Researcher: The target is an oxo-4-hydroxy-4-carboxy-5-ureidoimidazoline decarboxylase domain-containing protein from a Chloroflexota bacterium.

Its sequence is: MSDDLRSVFERSPTLLERLIPRLTADDSPEDVVEKTRVIIEELPETDQIAILEAHPRIGAPVSTLSEPSRREQGAEAEASVLRELMTLQAQYERAFGFRFVVFVAGRSKEQLLPVLRERLTRSRHAELRAGIDAFLAISLDRLRKARAEAR

The starting design, an 84-residue minibinder, is: PSLAERLANAPPEEQPALIRAFRDELRRADDPTALFRRLSPEDRERVADVALKQYQSGDEDLMAAGERVMLTLIDFEALPPAEQ

The predicted pose of the binder on its target:
């Protein structure tokens, strides 16, 4: 549990510091994520944005990704798809002031293009919430996989 | 010719050195997007192609240089047409 938590939340050490005192040995991944959600809801917006900013962009070079991020993002995209992803993510960041975060859930980078286009049409408030929800979904998936690997 | 023009028209063996030099020029510039204004649309596309190739390379510094060049070009493309 503790090593899994450090791996899942390594890019969010302040979040982890707040989370550890609230955990018990019997907490499931779902329990951990729900407690994480409560903590995030108590944070000022600047700290919520910092959580999103720590997450790698979609299409980052494979060698710069952590092992969980490589599993989630998969293979390198074609150059034209990568260019469009970079363009749309830059537009997203200019529009909202924070990084686009999505739980990929097995989709290719090409399949994420229409997702990103649709999310650009939403309000900033809706997108901050969607980003945090995606972060929590990613964290849950990683915790479940870490639990399964330890067994 | 400018570093950007040289990069746009460079053979593959020269591209790594030129993209590093252009990345460094972009870092020093007060207005990095202005360095794209002088290029023809065709040369901007060639720079994009080279930058994406280097971004997808196995070399960490070339990947960072490619990223810098691409993001700056994307910023240029986002400017109003009158400013391009």
């Amino acid at each position: 549990m503790s090593d899994d938590l450090r791996s899942v939340f390594e890019r969010s050490p302040t979040l982890l510091e707040r989370l550890i005192p609230r955990l018990t040995a019997d907490d499931s991944p779902e329990d951990v994520v729900e407690k994480t959600r409560v903590i995030i809801e108590e944070l000022p917006e600047t700290d919520q944005i910092a959580i999103l900013e720590a997450h790698p962009r979609i299409g980052a070079p494979v060698s710069t990704l952590s092992e969980p991020s490589r599993r989630e993002q998969g293979a390198e995209a074609e150059a034209s798809v990568l260019r469009e992803l970079m363009t749309l993510q830059a537009q997203y960041e200019r529009a909202f002031g924070f990084r686009f975060v999505v739980f990929v859930a097995g989709r290719s980078k090409e399949q994420l293009l229409p997702v990103l286009r649709e999310r650009l049409t939403r309000s900033r408030h809706a997108e901050l919430r969607a980003g945090i929800d995606a972060f929590l979904a990613i964290s849950l998936d990683r915790l479940r996989k870490a639990r399964a690997e330890a067994r | 010719p400018s570093l950007a023009e040289r990069l746009a028209n460079a053979p593959p063996e020269e591209q790594p050195a030129l993209i590093r030099a252009f990345r460094d020029e972009l870092r020093r510039a007060d207005d990095p997007t202005a360095l794209f204004r002088r290029l023809s649309p065709e040369d901007r596309e060639r720079v994009a192609d080279v930058a994406l190739k280097q971004y997808q390379s196995g070399d960490e510094d070339l990947m960072a240089a490619g990223e810098r060049v691409m993001l700056t070009l994307i910023d240029f493309e986002a400017l109003p047409p009158a400013e391009q």

How does it sit?

Modeller: Its fourth and fifth helices lie against a target helix and a nearby loop. Binder residues L52, Y55, Q56, M70 and I74 cover the target's L82, R83, M86 and T87, while Y55 and M63 meet its loop residue P61. The binder's E45 and E77 form salt bridges with target R83, and its D75 with target R94. All structures and binding effects here are computed estimates that experiments would have to confirm.

Researcher: Does L52->K bind the target better or worse than the starting design?

Modeller: Far worse, by prediction. The binder's L52 rests against target L82 and R83, and with lysine there is no reliable bound arrangement. A positive charge probably fits poorly between a leucine and an arginine.

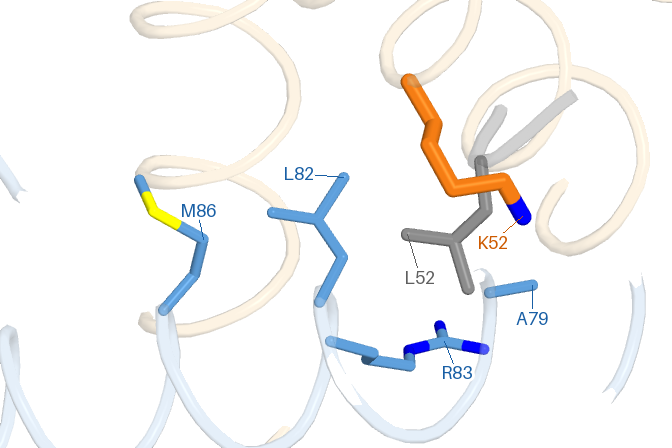
L52->K near target A79, L82, R83 and M86, with the old side chain gray, the new one orange and target residues blue. Only one of the repeated predictions is pictured each time, with dashes for its possible hydrogen bonds; some don't hold up in repeat predictions, and the text doesn't count them.

Researcher: How does binding shift, if at all, with E77->D?

Modeller: Predicted binding hardly shifts. Aspartate keeps the charge but is one carbon shorter, and the salt bridge to target R83 fades to a glancing contact. That bridge seems dispensable, perhaps because the binder's E45 also pairs with R83.

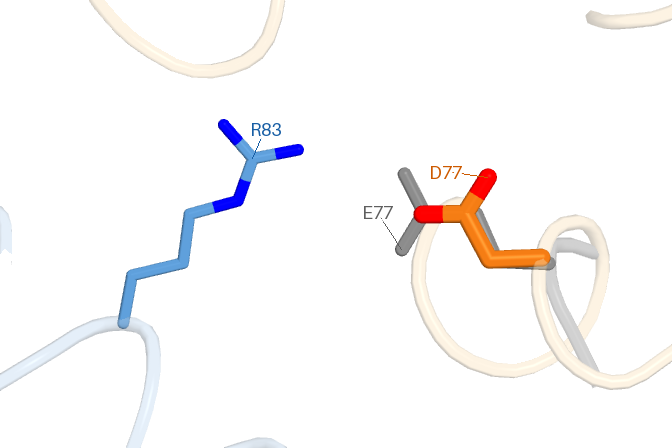
E77->D beside target R83.

Researcher: Does L52->D enhance binding?

Modeller: No, it sharply reduces predicted binding. Leucine's packing on target L82 and R83 gives way to an uncertain placement of the binder. An acid might seem a partner for R83, but as with lysine, putting a charge in place of nonpolar surface appears costly.

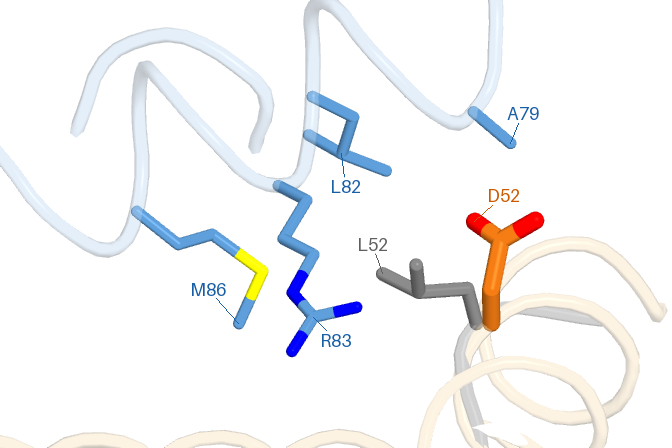
L52->D laid onto the earlier design's pose, near target A79, L82, R83 and M86.

Researcher: Would L52->V with L71->W outcompete the starting design?

Modeller: No, it is expected to lose. The shorter valine keeps target R83 but loses L82. Tryptophan reaches target R57 and A90, where L71 only grazes M86. The binder's salt bridge to R83 passes from E77 to D49, and its Y55 gains target A60. The lost L82 contact may matter, but this candidate cannot separate the two changes.

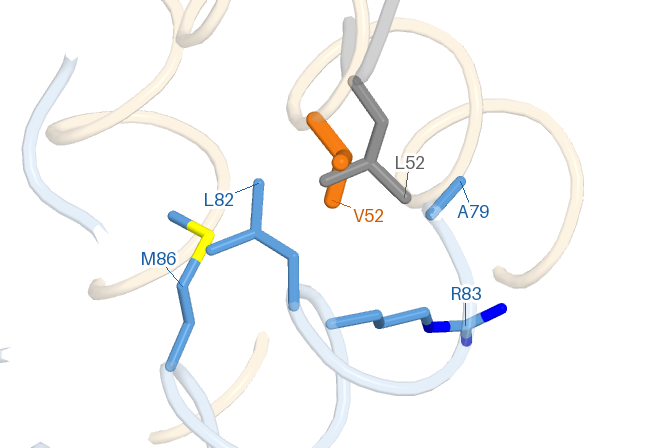
L52->V near target A79, L82, R83 and M86.

Researcher: With M70->Q, does the binder become less sticky toward the target?

Modeller: Yes, less sticky in the prediction. Methionine lies against target R83 and M86, while glutamine keeps only M86. A new salt bridge from binder E67 to target R57 doesn't make up the difference. The two side chains are similar in length, so the polar amide is the likely problem.

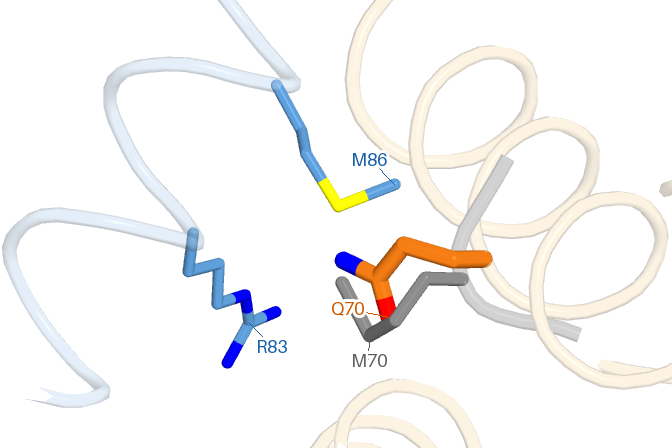
M70->Q beside target R83 and M86.

Researcher: Is P16->E better or worse for binding?

Modeller: Better; predicted binding improves, and this candidate becomes the current lead. Position 16 is in the binder's second helix, and neither proline nor glutamate holds a steady contact with the target. The contacts don't explain the gain, though an effect on the binder's own helix or overall charge is possible.

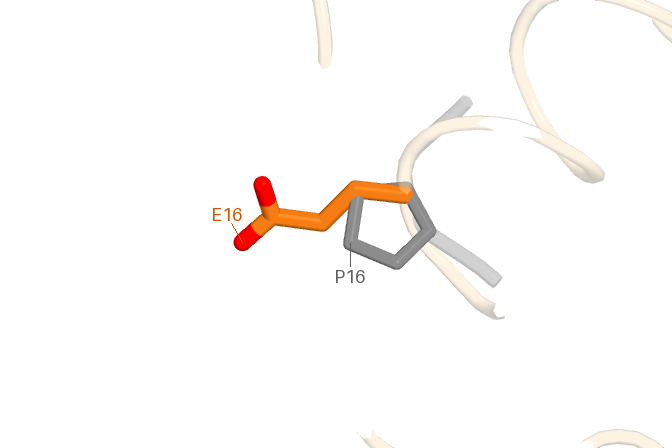
P16->E, with no target residue close enough to be drawn.

Researcher: Which way, if any, does binding move with M70->A and L71->A together?

Modeller: It moves steeply downward in the prediction, and the complex no longer has a dependable arrangement. In the current lead, M70 covers target R83 and M86, and L71 just brushes M86. Two alanines remove much of that nonpolar bulk. The glutamine result makes M70 the likelier source of the loss, but L71 may contribute.

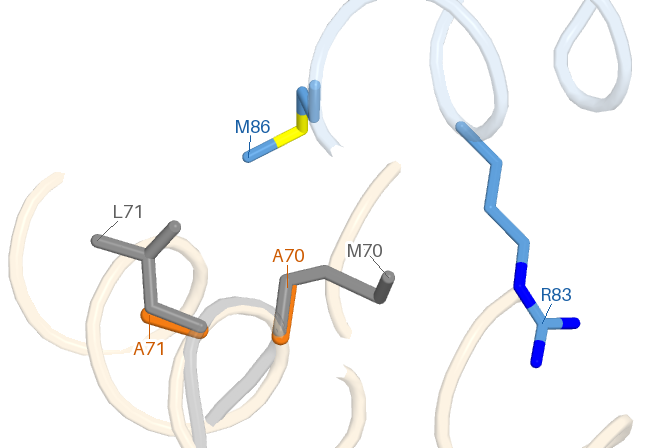
M70->A and L71->A laid onto the earlier design's pose, near target R83 and M86.

Researcher: Does L52->W strengthen binding?

Modeller: No, it is predicted to weaken it greatly. In the current lead, L52 touches target A79, L82 and R83, and tryptophan keeps only the last two. Binder Q56 also loses L82 and E77 loses its bridge to R83, although E67 gains one to target R57. The large ring probably disturbs the fit of its neighbours, so being hydrophobic is not enough.

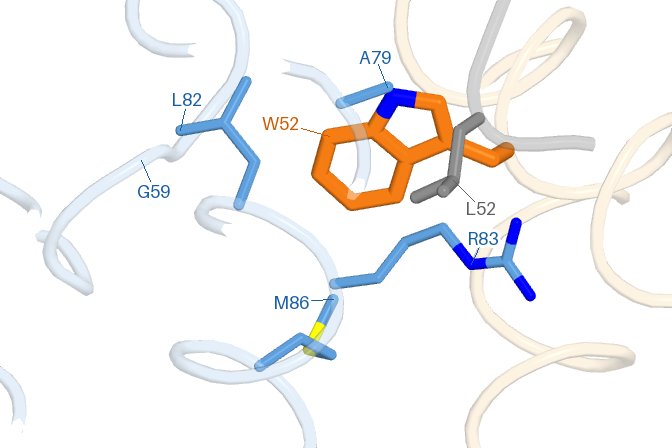
L52->W among target G59, A79, L82, R83 and M86.

Researcher: Would L52->Y beat the current lead for the target?

Modeller: No, it is expected to lose badly. Leucine's fit against target A79, L82 and R83 is replaced by no trustworthy pose at all. Together with tryptophan, this suggests that a rigid aromatic ring is the wrong shape for the space.

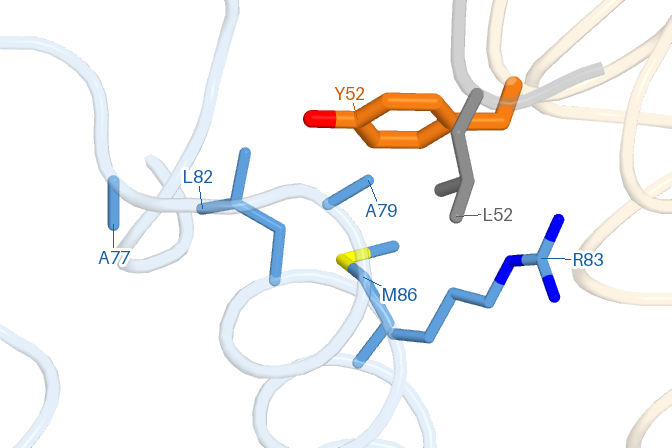
L52->Y among target A77, A79, L82, R83 and M86.

Researcher: Does M63->N make the binder less sticky?

Modeller: No, it is predicted to become stickier, and it takes over as the current lead, keeping P16->E. Both methionine and asparagine lie against P61 in the target's loop, so no new contact at this position explains the gain. A smaller, polar side chain may simply sit more comfortably beside that loop.

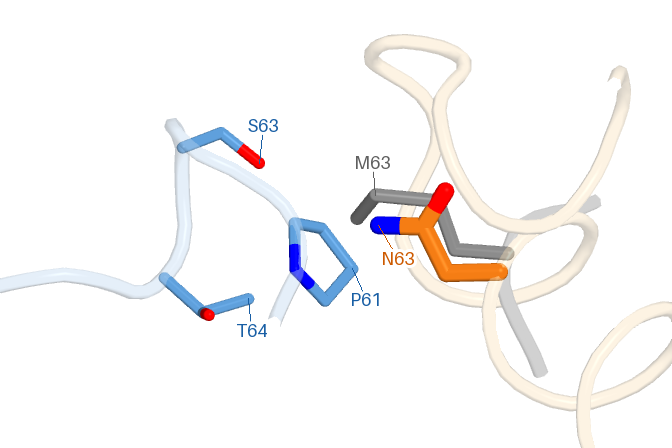
M63->N near target P61, S63 and T64.

Researcher: Does Y55->V with L71->Y bind better or worse than the current lead?

Modeller: Better, by prediction, and both changes are carried forward. On the binder's fourth helix, Y55 touches target P61, L82 and M86, whereas valine keeps L82 and meets G59. On the fifth, L71 only skims target A90, whereas tyrosine lies against R57, M86 and A90 and hydrogen-bonds to Q89.

The surroundings adjust too. Binder Q56 gains target E78 but loses a hydrogen bond to the G59 backbone, E67 settles against M86, and N63 eases off P61. Trimming one helix and enlarging the other may improve the overall fit, but neither change can take the credit alone.

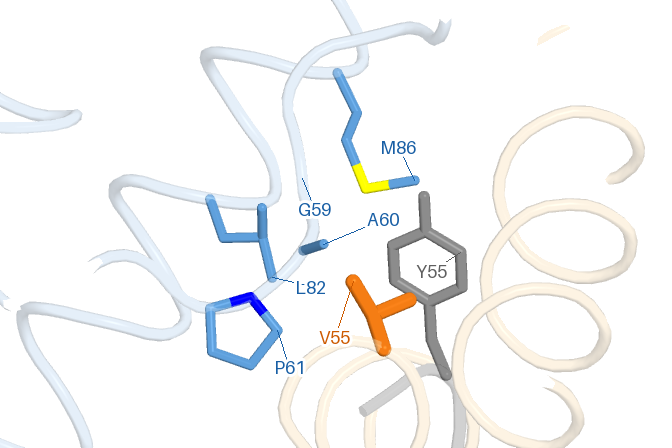
Y55->V among target G59, A60, P61, L82 and M86.

Researcher: Does binding shift with E67->V?

Modeller: Not appreciably in the prediction, so E67 stays. Glutamate rests on target M86, while valine meets G59. Binder E60 and N63 pick up target P61, and N63 hydrogen-bonds to the G59 backbone, but Y71 loses A90. These gains and losses may cancel, and position 67 doesn't seem to need its charge.

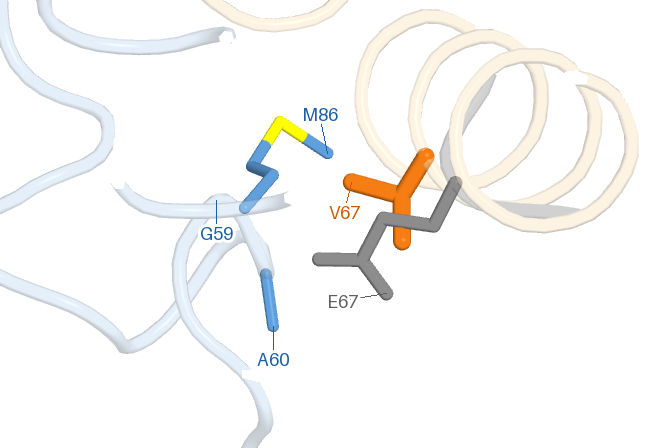
E67->V near target G59, A60 and M86.

Researcher: Do Q56->F and Y71->L together enhance binding?

Modeller: No, predicted binding falls a long way. Phenylalanine keeps glutamine's contact with target L82 but loses E78. Leucine keeps tyrosine's contacts with target R57 and M86 but loses A90 and, lacking a hydroxyl, the hydrogen bond to Q89. Binder V55 also leaves G59, while E67 gains a salt bridge to R57. Both changes remove a polar group, and either could be responsible.

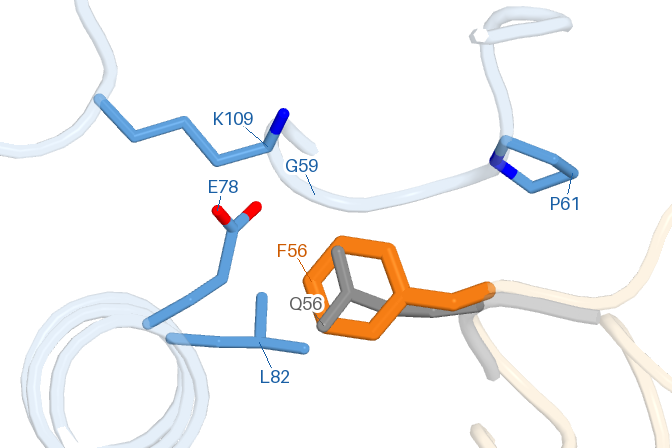
Q56->F among target G59, P61, E78, L82 and K109.

Researcher: Would N63->K with A78->E outcompete the current lead?

Modeller: No, the prediction has it losing. N63 lightly touches target A60 and P61, and lysine only grazes A60. A78 is at the fringe of target R94, and glutamate there hydrogen-bonds to target Q91 without forming a bridge to R94. Binder V55 again loses G59. Which change does the harm is unclear, but an added hydrogen bond evidently doesn't guarantee a better design.

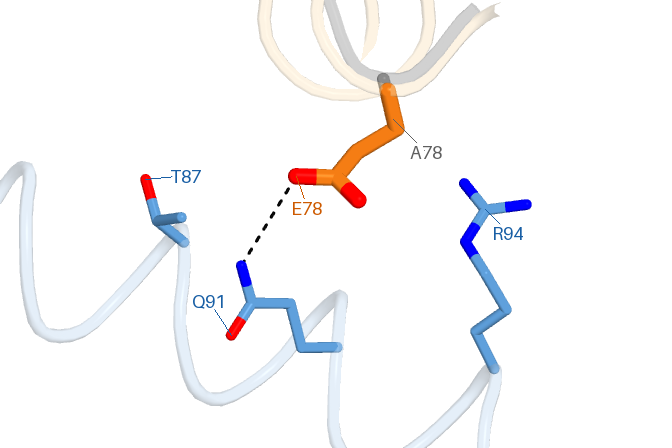
A78->E near target T87, Q91 and R94.

Researcher: Is the binder less sticky with Y71->N?

Modeller: Yes, it is predicted to be less sticky. Asparagine only brushes target M86, giving up tyrosine's packing on R57 and A90 and its hydrogen bond to Q89, and binder V55 slips off G59. This single change shows that Y71 matters in the current lead. Asparagine can hydrogen-bond too, but it probably lacks the reach and the broad ring surface.

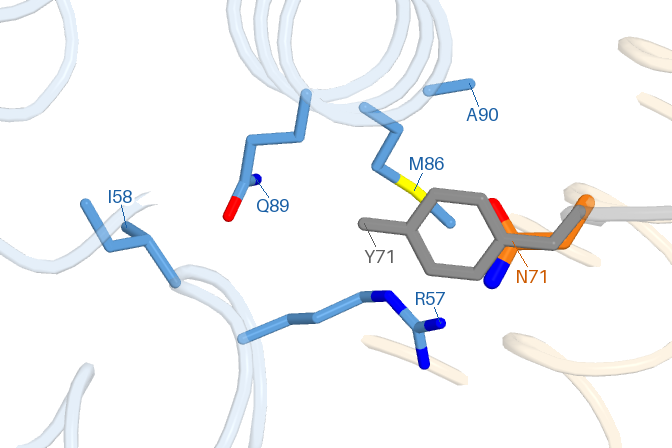
Y71->N among target R57, I58, M86, Q89 and A90.

Researcher: Does L52->V, on its own, bind better or worse than the current lead?

Modeller: Much worse, according to the prediction. Valine touches target A79 and R83 but lets go of L82, as it does in the earlier pairing with L71->W. Binder V55 loses target G59 and Q56 loses E78. Valine is only one carbon smaller than leucine, yet that reach seems necessary to seat this stretch of the fourth helix.

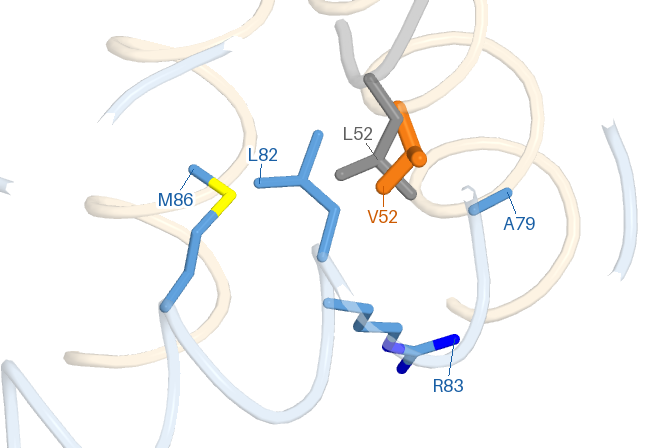
L52->V near target A79, L82, R83 and M86.

Researcher: How does binding respond to L73->V?

Modeller: It stays about level in the prediction, and the current lead stands. Leucine and valine both make only faint contact with target R83, which may be why shortening costs so little here. Binder Y71 loses its hydrogen bond to target Q89 without a clear penalty, hinting that the ring's packing matters more than that bond.

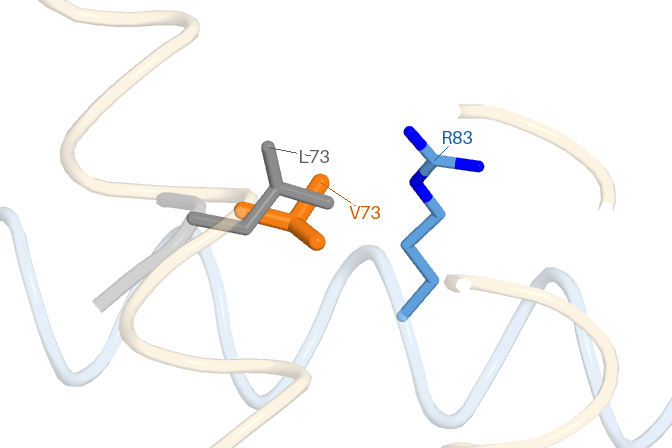
L73->V beside target R83.

Researcher: Does L52->Q with M70->R improve binding?

Modeller: No, it reduces predicted binding severely, leaving no convincing bound pose. L52 covers target L82 and R83, and M70 covers R83 and M86. Both become polar, and the new arginine would put a positive charge beside R83. Their shares can't be separated, but the result agrees with the earlier losses at each position.

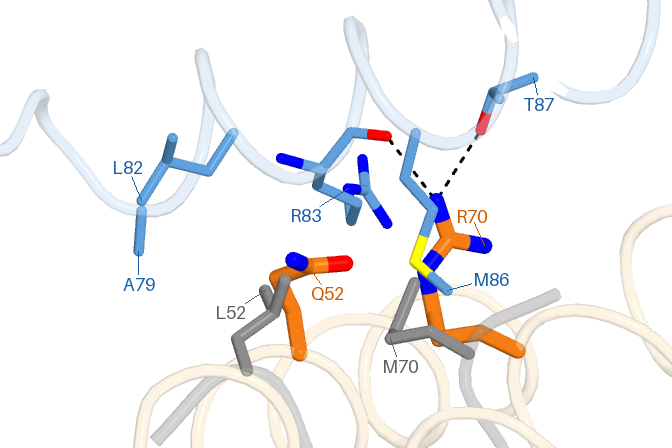
L52->Q and M70->R near target A79, L82, R83, M86 and T87.

Researcher: Which design is best overall, and what does this target want from a binder?

Modeller: The best carries P16->E, Y55->V, M63->N and L71->Y. It has a confidently modelled interface and is predicted to bind far better than the starting design.

Its sequence is: PSLAERLANAPPEEQEALIRAFRDELRRADDPTALFRRLSPEDRERVADVALKQVQSGDEDLNAAGERVMYTLIDFEALPPAEQ

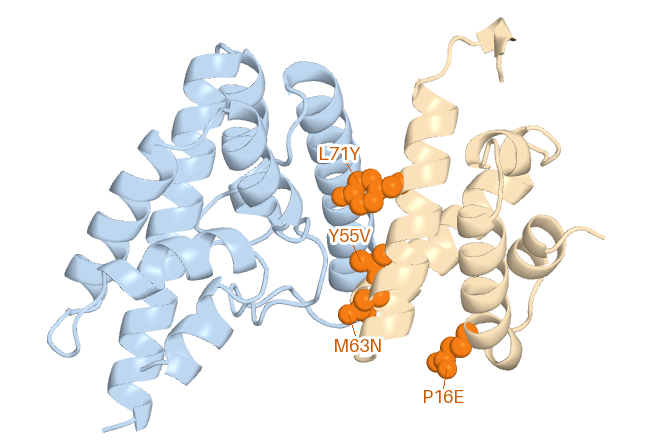
The final complex, with the target pale blue, the binder pale orange and the side chains that differ from the start as orange spheres.

Modeller: The predictions favor a closely fitted nonpolar patch over the target's L82, M86 and the stalk of R83. On the binder, that means leucine at 52, where shorter, aromatic and charged replacements all fare poorly, and methionine at 70. They favor tyrosine at 71, spanning target R57, M86 and A90, together with a small valine at 55. Glutamine at 56 is worth keeping beside target E78, though its role is not isolated. Asparagine at 63 and glutamate at 16 both help, for reasons the contacts leave open.

Binder I74 lies on target M86 and T87, and E45 and D75 pair with target R83 and R94, but none of these is varied, so their importance is untested. Positions 67, 73 and 77 tolerate the replacements tried. Above all, the predictions argue against resizing position 52, putting polar or charged groups at 52 or 70, and shrinking the tyrosine at 71.